# Minibinder substitutions against the Bacteroidota Pit accessory protein

Target sequence: MDNSFFSKFTPKEPKFFPLLESLAEVSHKSAEQLITCVKDNKPEILQRIRDLEHEGDRVIEKVYYELNDTFITPFDREDINSLANGIDDVTDQIYGCAKRITFYKPKQIPRAAEEIAQMVFEGTQYMHKAIRELHSLKKKAGEIEKYCNKLHEIESQADEVFQNFTIELFENYTDAIEIIKLKEIVNVLEGITDEIDHIGKTIKIIIVKYA

Starting binder: SGEAIRELRKSLEKVRKAFPRNFSPKALEKVDDALKIGKALENGDDDEEKLKEFLDVAEEVAISLYDQLEFLNPEAEDLYDAHFDALKKVVESQ

Folding the sequences together gives this model.
């Protein structure tokens, strides 16, 4: 029997979910390097983070190509775009933080920076888990939502560390240039956890739309 | 044949309405043009080039929807089945 009409309807490989997972994996690898950058910075660490940022850029370019090429997307195009841009922004901000540490050369990295860098790493881990399971949203909505709640908890913790550090900084430090350097570094670190939490909020909206 | 074309145009319109935020802008333009062409065809316009253009868009919608079924909600499967059946009827009547 000739089924030539039906031969056009062969399943294609999923395009967006592997790309989103790749972006999340890049951000997680970048966050791991950021911990090392904060604890024991070396020139090769900044180069690794830059290479990861460039890898993220290549992946997001593929997302944009697929958004333009795909006739009907698996979920709202705005949500795909928001997730992809948000995850790429995490990687970009990690690189921005690493550049500040490398170029400003603060006299001492504060414990607040180490604590929040660890929270960024944990946040990217939970974010990666949530994104990885997104293709199974209908079966795993509860599990994905638990990961997103963890992202919010991490941001709340990072905000508290930043607030307490800001108080300590203005009470106990006297070198105005050092104060500026440290405040900028820790502020960027806390800002990364806020971006990760925002991605979690976007995922929760997707859960409401589709689960 | 006019009835089959009408069924296909209606199914295309239902898919277009069901997924307003999932179509690319270029895809929406193509679908909206195809809906106008389908209306003319169902009313007796026998332009063979218009028929091919209408069927090409209807087919592209069916293929793209089929590719996404495992990721879309259960309502999408019913819409795909109806659209594919309507497309098949028109294609087989040619």
């Amino acid at each position: 029997m000739d089924n030539s009409f039906f031969s056009k309807f062969t399943p294609k490989e999923p395009k967006f979910f592997p790309l989103l997972e790749s972006l999340a994996e890049v951000s997680h690898k970048s966050a791991e390097q950021l911990i090392t950058c904060v604890k024991d910075n070396k020139p090769e660490i900044l180069q690794r983070i830059r290479d990861l940022e460039h890898e993220g850029d290549r992946v997001i370019e593929k997302v944009y190509y697929e958004l333009n090429d795909t006739f009907i997307t698996p979920f709202d195009r705005e949500d795909i775009n928001s997730l992809a841009n948000g995850i790429d922004d995490v990687t970009d901000q990690i690189y921005g933080c690493a550049k500040r540490i490398t170029f400003y050369k603060p006299k001492q990295i504060p414990r607040a920076a180490e604590e929040i860098a660890q929270m960024v790493f944990e946040g990217t881990q939970y974010m990666h888990k949530a994104i990885r399971e997104l293709h199974s949203l209908k079966k795993k909505a509860g599990e994905i939502e638990k990961y997103c709640n963890k992202l919010h908890e991490i941001e709340s913790q990072a905000d508290e560390v930043f607030q307490n550090f800001t108080i300590e900084l203005f009470e106990n430090y006297t070198d105005a240039i050092e104060i500026i350097k440290l405040k900028e570094i820790v502020n960027v670190l806390e800002g990364i956890t806020d971006e990760i939490d925002h991605i979690g909020k976007t995922i929760k909206i997707i859960i409401v739309k589709y689960a | 044949s006019g009835e089959a074309i009408r069924e296909l145009r209606k199914s295309l319109e239902k898919v277009r309405k069901a997924f307003p935020r999932n179509f690319s802008p270029k895809a929406l333009e193509k679908v909206d043009d195809a809906l106008k062409i389908g209306k003319a065809l169902e009313n007796g316009d026998d332009d063979e080039e218009k028929l091919k253009e209408f069927l090409d868009v209807a087919e592209e919608v069916a293929i793209s929807l089929y590719d996404q079924l495992e990721f879309l909600n259960p309502e999408a499967e019913d819409l795909y089945d109806a659209h594919f059946d309507a497309l098949k009827k028109v294609v087989e009547s040619q």

None of these binders has been made or assayed, and all structures and binding effects are computed predictions.

## The target loop from Phe71 to Asp76

The first candidate is Glu60Gln, in binder helix 3, where the glutamate lies against target Phe71. The substitution is predicted to have no effect on binding. Glutamine keeps the contact, which suggests that the negative charge contributes little, and the starting design remains the parent.

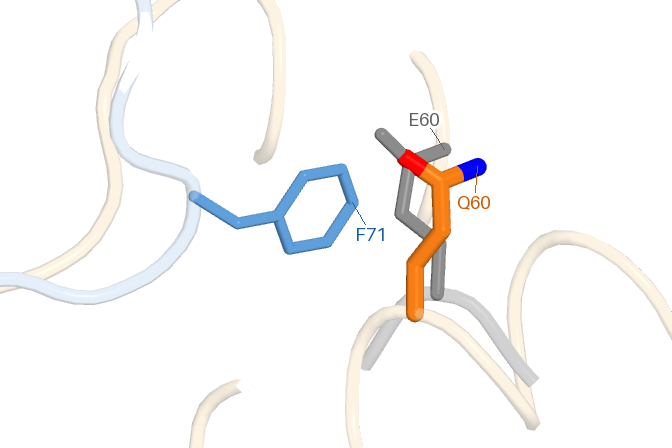
Glu60Gln beside target Phe71, with the old side chain in gray, the new one in orange and target residues in blue. Each close-up shows one of several predicted models, with close polar atoms joined by dashes; the description keeps to bonds found in a majority of the models.

Arg21Lys alters a binder loop residue that rests on target Asp76, forms a salt bridge with it and makes a backbone hydrogen bond with target Arg77. This variant should bind as well as the parent. Lysine retains the packing and the backbone bond, but the salt bridge is lost, as is a hydrogen bond from binder Gln68 to target Ile72. The bridge appears dispensable, and the parent is unchanged.

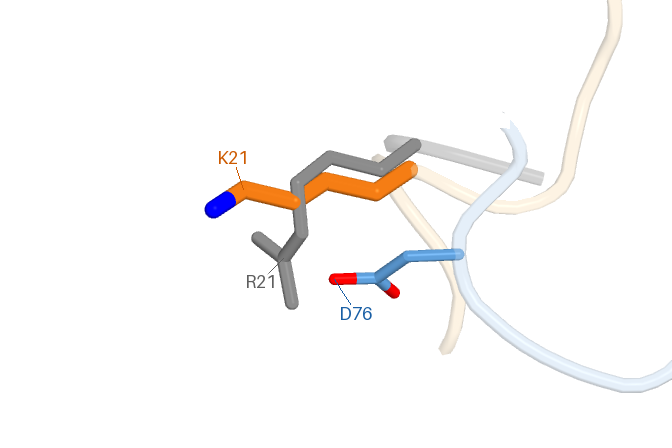
Arg21Lys beside target Asp76.

Ser64Asn replaces a helix 3 serine that contacts target Ile72 and hydrogen-bonds to its backbone. With this substitution, predicted affinity climbs. Asparagine gives up the hydrogen bond but lies against both Phe71 and Ile72 of the target, while binder Lys30 and Val31 lose touch with that phenylalanine. The larger side chain may fill the space beside the target loop better. This candidate becomes the parent.

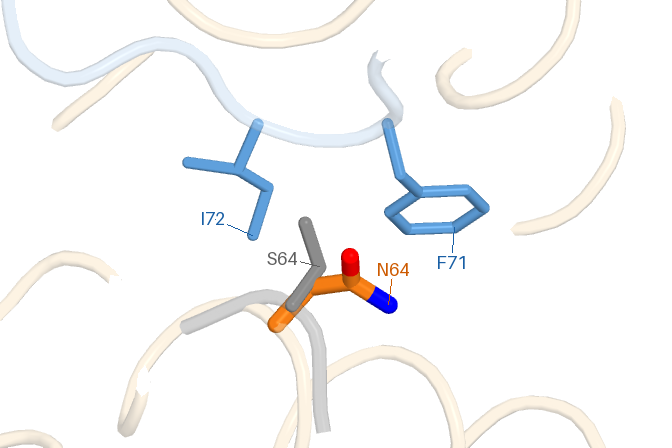
Ser64Asn with target Phe71 and Ile72.

## Along binder helix 3

Glu49Asp shortens a binder residue that has no persistent contact with the target. The binder is expected to engage the target as before. Aspartate likewise makes no steady contact and keeps the same charge, so the interface is probably undisturbed. The substitution is not carried forward.

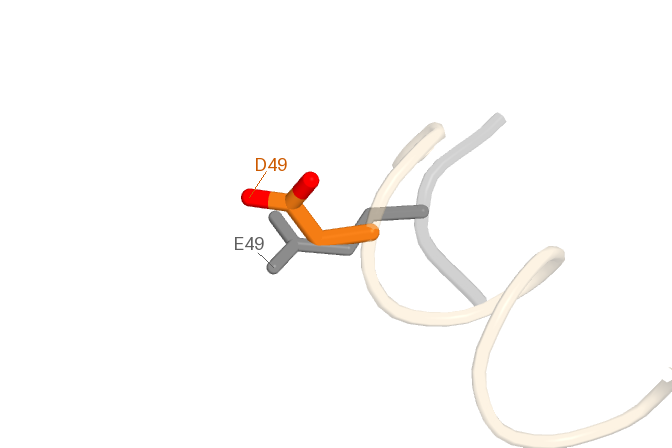
Glu49Asp, with no target residue near enough to be drawn.

Phe71Tyr changes the binder's own Phe71, whose ring sits among target Pro14, Phe17, Pro74 and His135. In the model, this candidate outperforms the parent in binding. Tyrosine keeps the same neighbors, and binder Asp67 gains a contact with target Pro11 and a hydrogen bond to the Lys12 backbone. The hydroxyl may suit a partly polar site while the ring preserves the packing, although the contacts do not establish this. Tyr71 joins Asn64 in the parent.

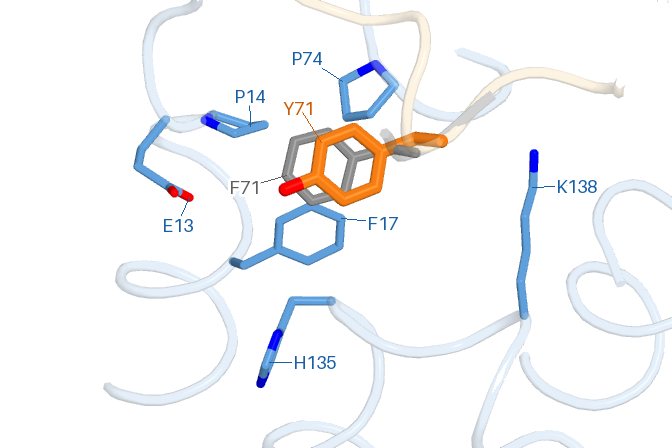
Phe71Tyr among target Glu13, Pro14, Phe17, Pro74, His135 and Lys138.

Gln68Ala truncates a binder side chain that hydrogen-bonds to the backbone of target Ile72 and lies along Ile72, Thr73 and Pro74. The resulting interface is predicted to bind worse. Alanine only grazes Ile72 and Thr73, and binder Asp67 loses its contact with target Pro11. A methyl group can neither donate the hydrogen bond nor cover as much of the loop, which probably explains the decline. The parent keeps Gln68.

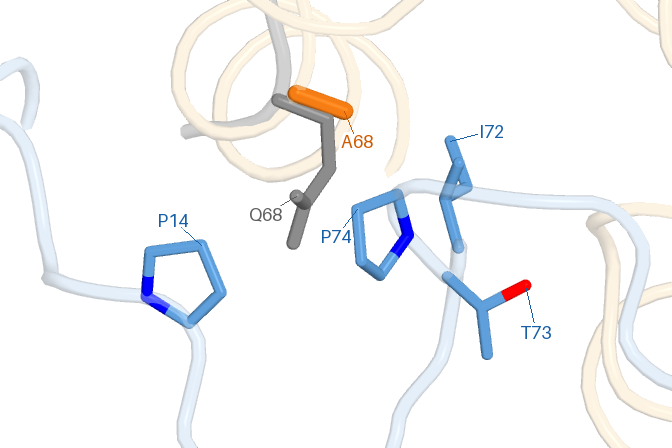
Gln68Ala with target Pro14, Ile72, Thr73 and Pro74.

## The target's N-terminal segment and Phe71

Lys88Met lies in binder helix 4, where the lysine leans on target Phe6. The substitution has no predicted effect on binding. Methionine contacts target Met1 and Phe5 instead, and binder Asp67 loses its interactions with target Pro11 and Lys12. Exchanging one nonpolar contact for others seems to bring no net gain, and the parent stands.

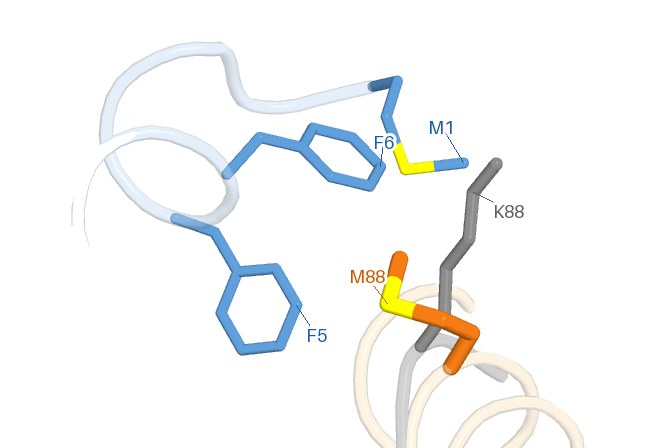
Lys88Met with target Met1, Phe5 and Phe6.

Ile63Asp puts an acid in place of a helix 3 isoleucine that touches target Phe9. The variant should bind about as tightly as the parent. Aspartate contacts both Lys8 and Phe9 of the target, without forming a salt bridge. The nearby positive charge may offset the loss of hydrophobic surface. Ile63 is retained.

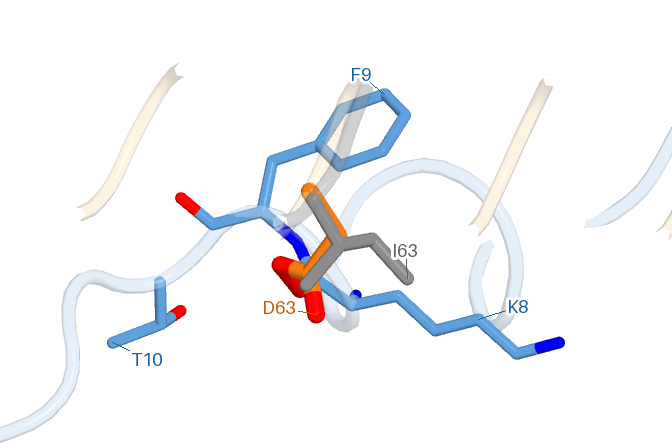
Ile63Asp with target Lys8, Phe9 and Thr10.

Glu60Phe introduces an aromatic ring where the binder's glutamate meets target Phe71. Here the predicted affinity falls sharply. The new ring still touches that phenylalanine, and binder Asp67 loses its contact with target Pro11, but these contacts do not account for so large a drop. Since glutamine is tolerated, the bulk or hydrophobicity of the ring is a likelier cause than the missing charge. The candidate is set aside.

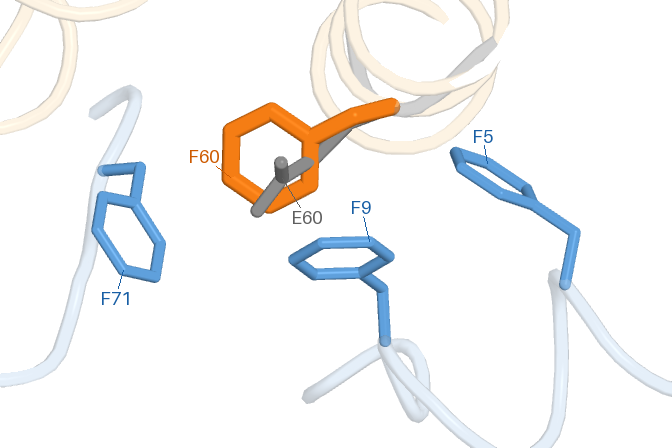
Glu60Phe with target Phe5, Phe9 and Phe71, the old binder superimposed on the new pose.

Lys88Trp places a large aromatic side chain where the binder's lysine contacts target Phe6. The binder is modelled as binding the target much as before. Tryptophan spans target Met1, Phe5 and Phe6, while binder Asp67 again lets go of target Pro11 and Lys12. As with methionine, wider coverage of the target's N-terminus appears to add little, and the parent is unchanged.

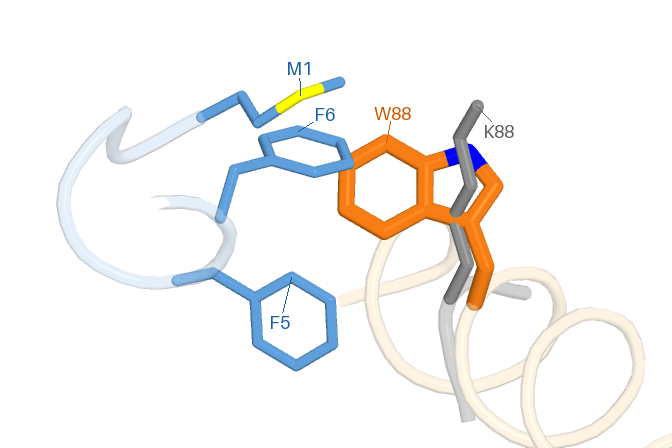
Lys88Trp with target Met1, Phe5 and Phe6.

## The binder loops and helix 4

Arg21Glu reverses the charge of the binder residue that pairs with target Asp76 and bonds through its backbone to target Arg77. This candidate is predicted to underperform the parent in binding. The packing and the backbone bond persist, but the salt bridge is gone. Because lysine also lacks the bridge and is tolerated, repulsion between the glutamate and Asp76 is the more plausible cause. Arg21 stays.

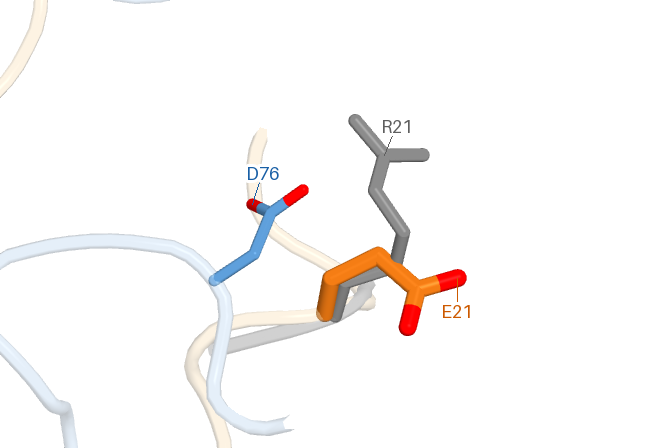
Arg21Glu beside target Asp76.

Asn73His changes a residue in the loop after binder helix 3 that only brushes target Lys138. The modelled interface binds no differently. Histidine makes glancing contacts with target Lys138, Lys209 and Tyr210, and binder Asp67 loses its interactions with target Pro11 and Lys12. The new contacts are probably too light to matter, and the substitution is not kept.

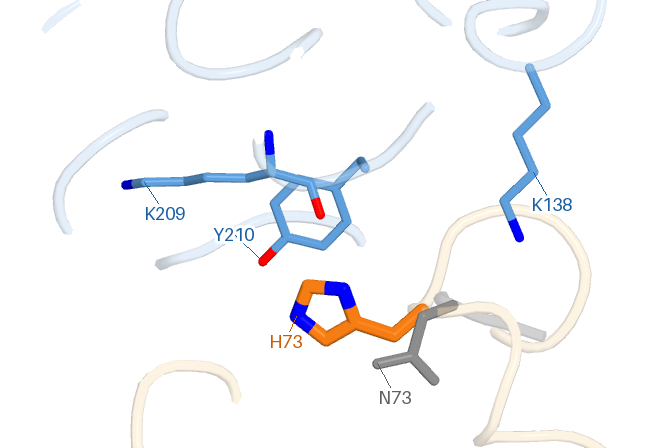
Asn73His with target Lys138, Lys209 and Tyr210.

Lys88Ser removes most of the helix 4 side chain that rests on target Phe6. The substitution is predicted to leave binding unchanged. Serine scarcely reaches Phe6, and its similar performance to lysine, methionine and tryptophan suggests that this position contributes little. The parent keeps Lys88.

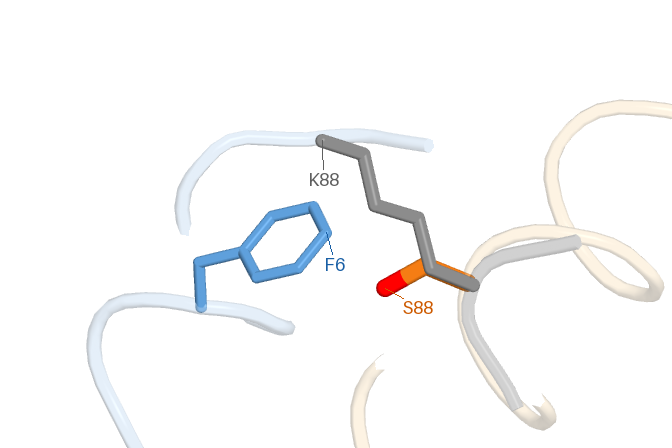
Lys88Ser beside target Phe6.

Asn73Pro places proline in the binder loop where asparagine lightly touches target Lys138. The variant should bind more tightly than the parent. Proline settles against target Tyr210, and binder Asn22 gains a hydrogen bond to the same tyrosine. Proline rings often pack well on aromatic side chains, and this one may also stiffen the loop, which histidine would not do. This candidate becomes the parent.

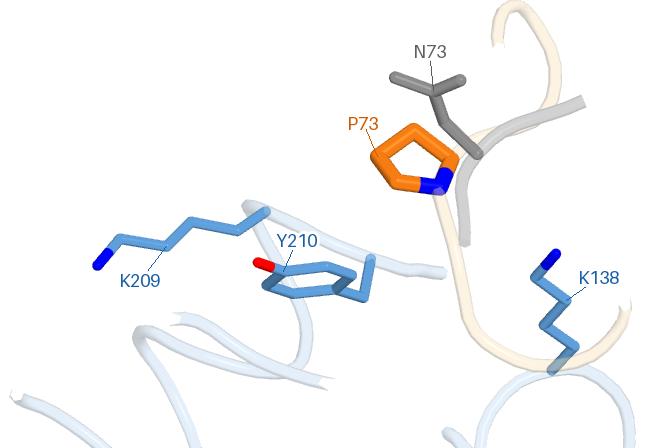
Asn73Pro with target Lys138, Lys209 and Tyr210.

Ser24Trp enlarges a binder loop residue whose backbone hydrogen-bonds to that of target Phe71. Predicted affinity drops steeply. The model yields no reliable binding arrangement, so no new contacts can be assigned. Tryptophan may be too large for a place where the two backbones run close together. The parent retains Ser24.

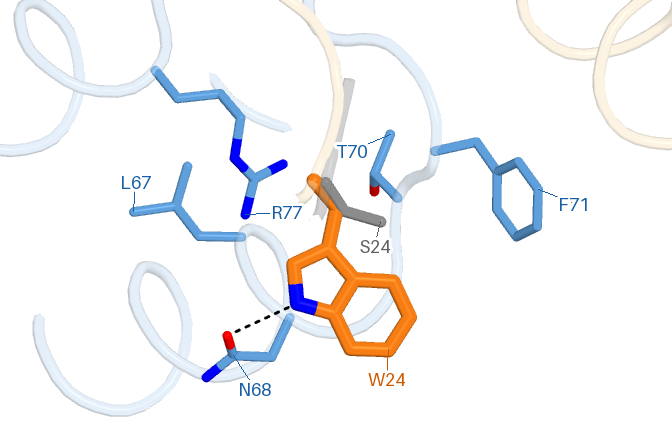
Ser24Trp with target Leu67, Asn68, Thr70, Phe71 and Arg77.

## The complete interface

The best design is Ser64Asn+Phe71Tyr+Asn73Pro. Its interface is modelled with confidence, and it is predicted to bind far better than the starting design.

Final binder: SGEAIRELRKSLEKVRKAFPRNFSPKALEKVDDALKIGKALENGDDDEEKLKEFLDVAEEVAINLYDQLEYLPPEAEDLYDAHFDALKKVVESQ

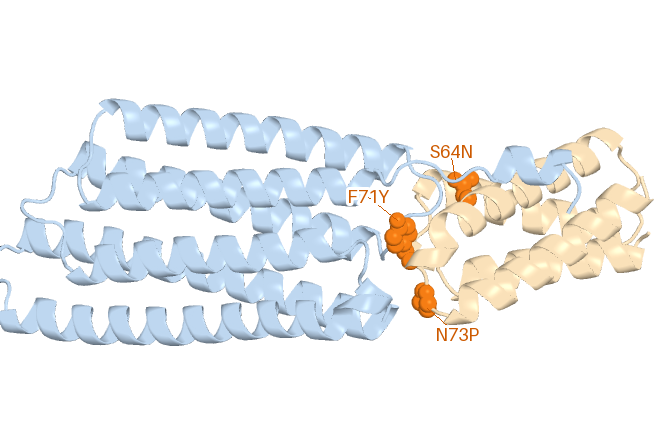
The final complex, with the target in pale blue, the binder in pale orange and side chains that differ from the start as orange spheres.

The predictions favor a binder that holds the target loop from Phe71 to Arg77 from two sides. On one, binder Arg21, Asn22 and Ser24 make backbone hydrogen bonds, while Phe23 covers target Phe71 and Ile72. On the other, helix 3 supplies polar side chains long enough to pack on the loop, with asparagine preferred to serine at 64 and glutamine to alanine at 68.

Nearby, the predictions favor tyrosine at binder position 71, against target Phe17, Pro74 and His135, and proline at 73, against target Tyr210. Binder Ala62, Tyr66, Tyr80, Phe84 and Leu87 cover the target's Phe5 and Phe9, although these binder positions are not varied here.

Binder position 21 accepts arginine or lysine, 60 accepts glutamate or glutamine, and 49, 63 and 88 tolerate the substitutions tried. The predictions argue against an acid at binder position 21 facing target Asp76, against truncating Gln68, and most strongly against bulky aromatic side chains at binder positions 24 and 60, beside target Phe71.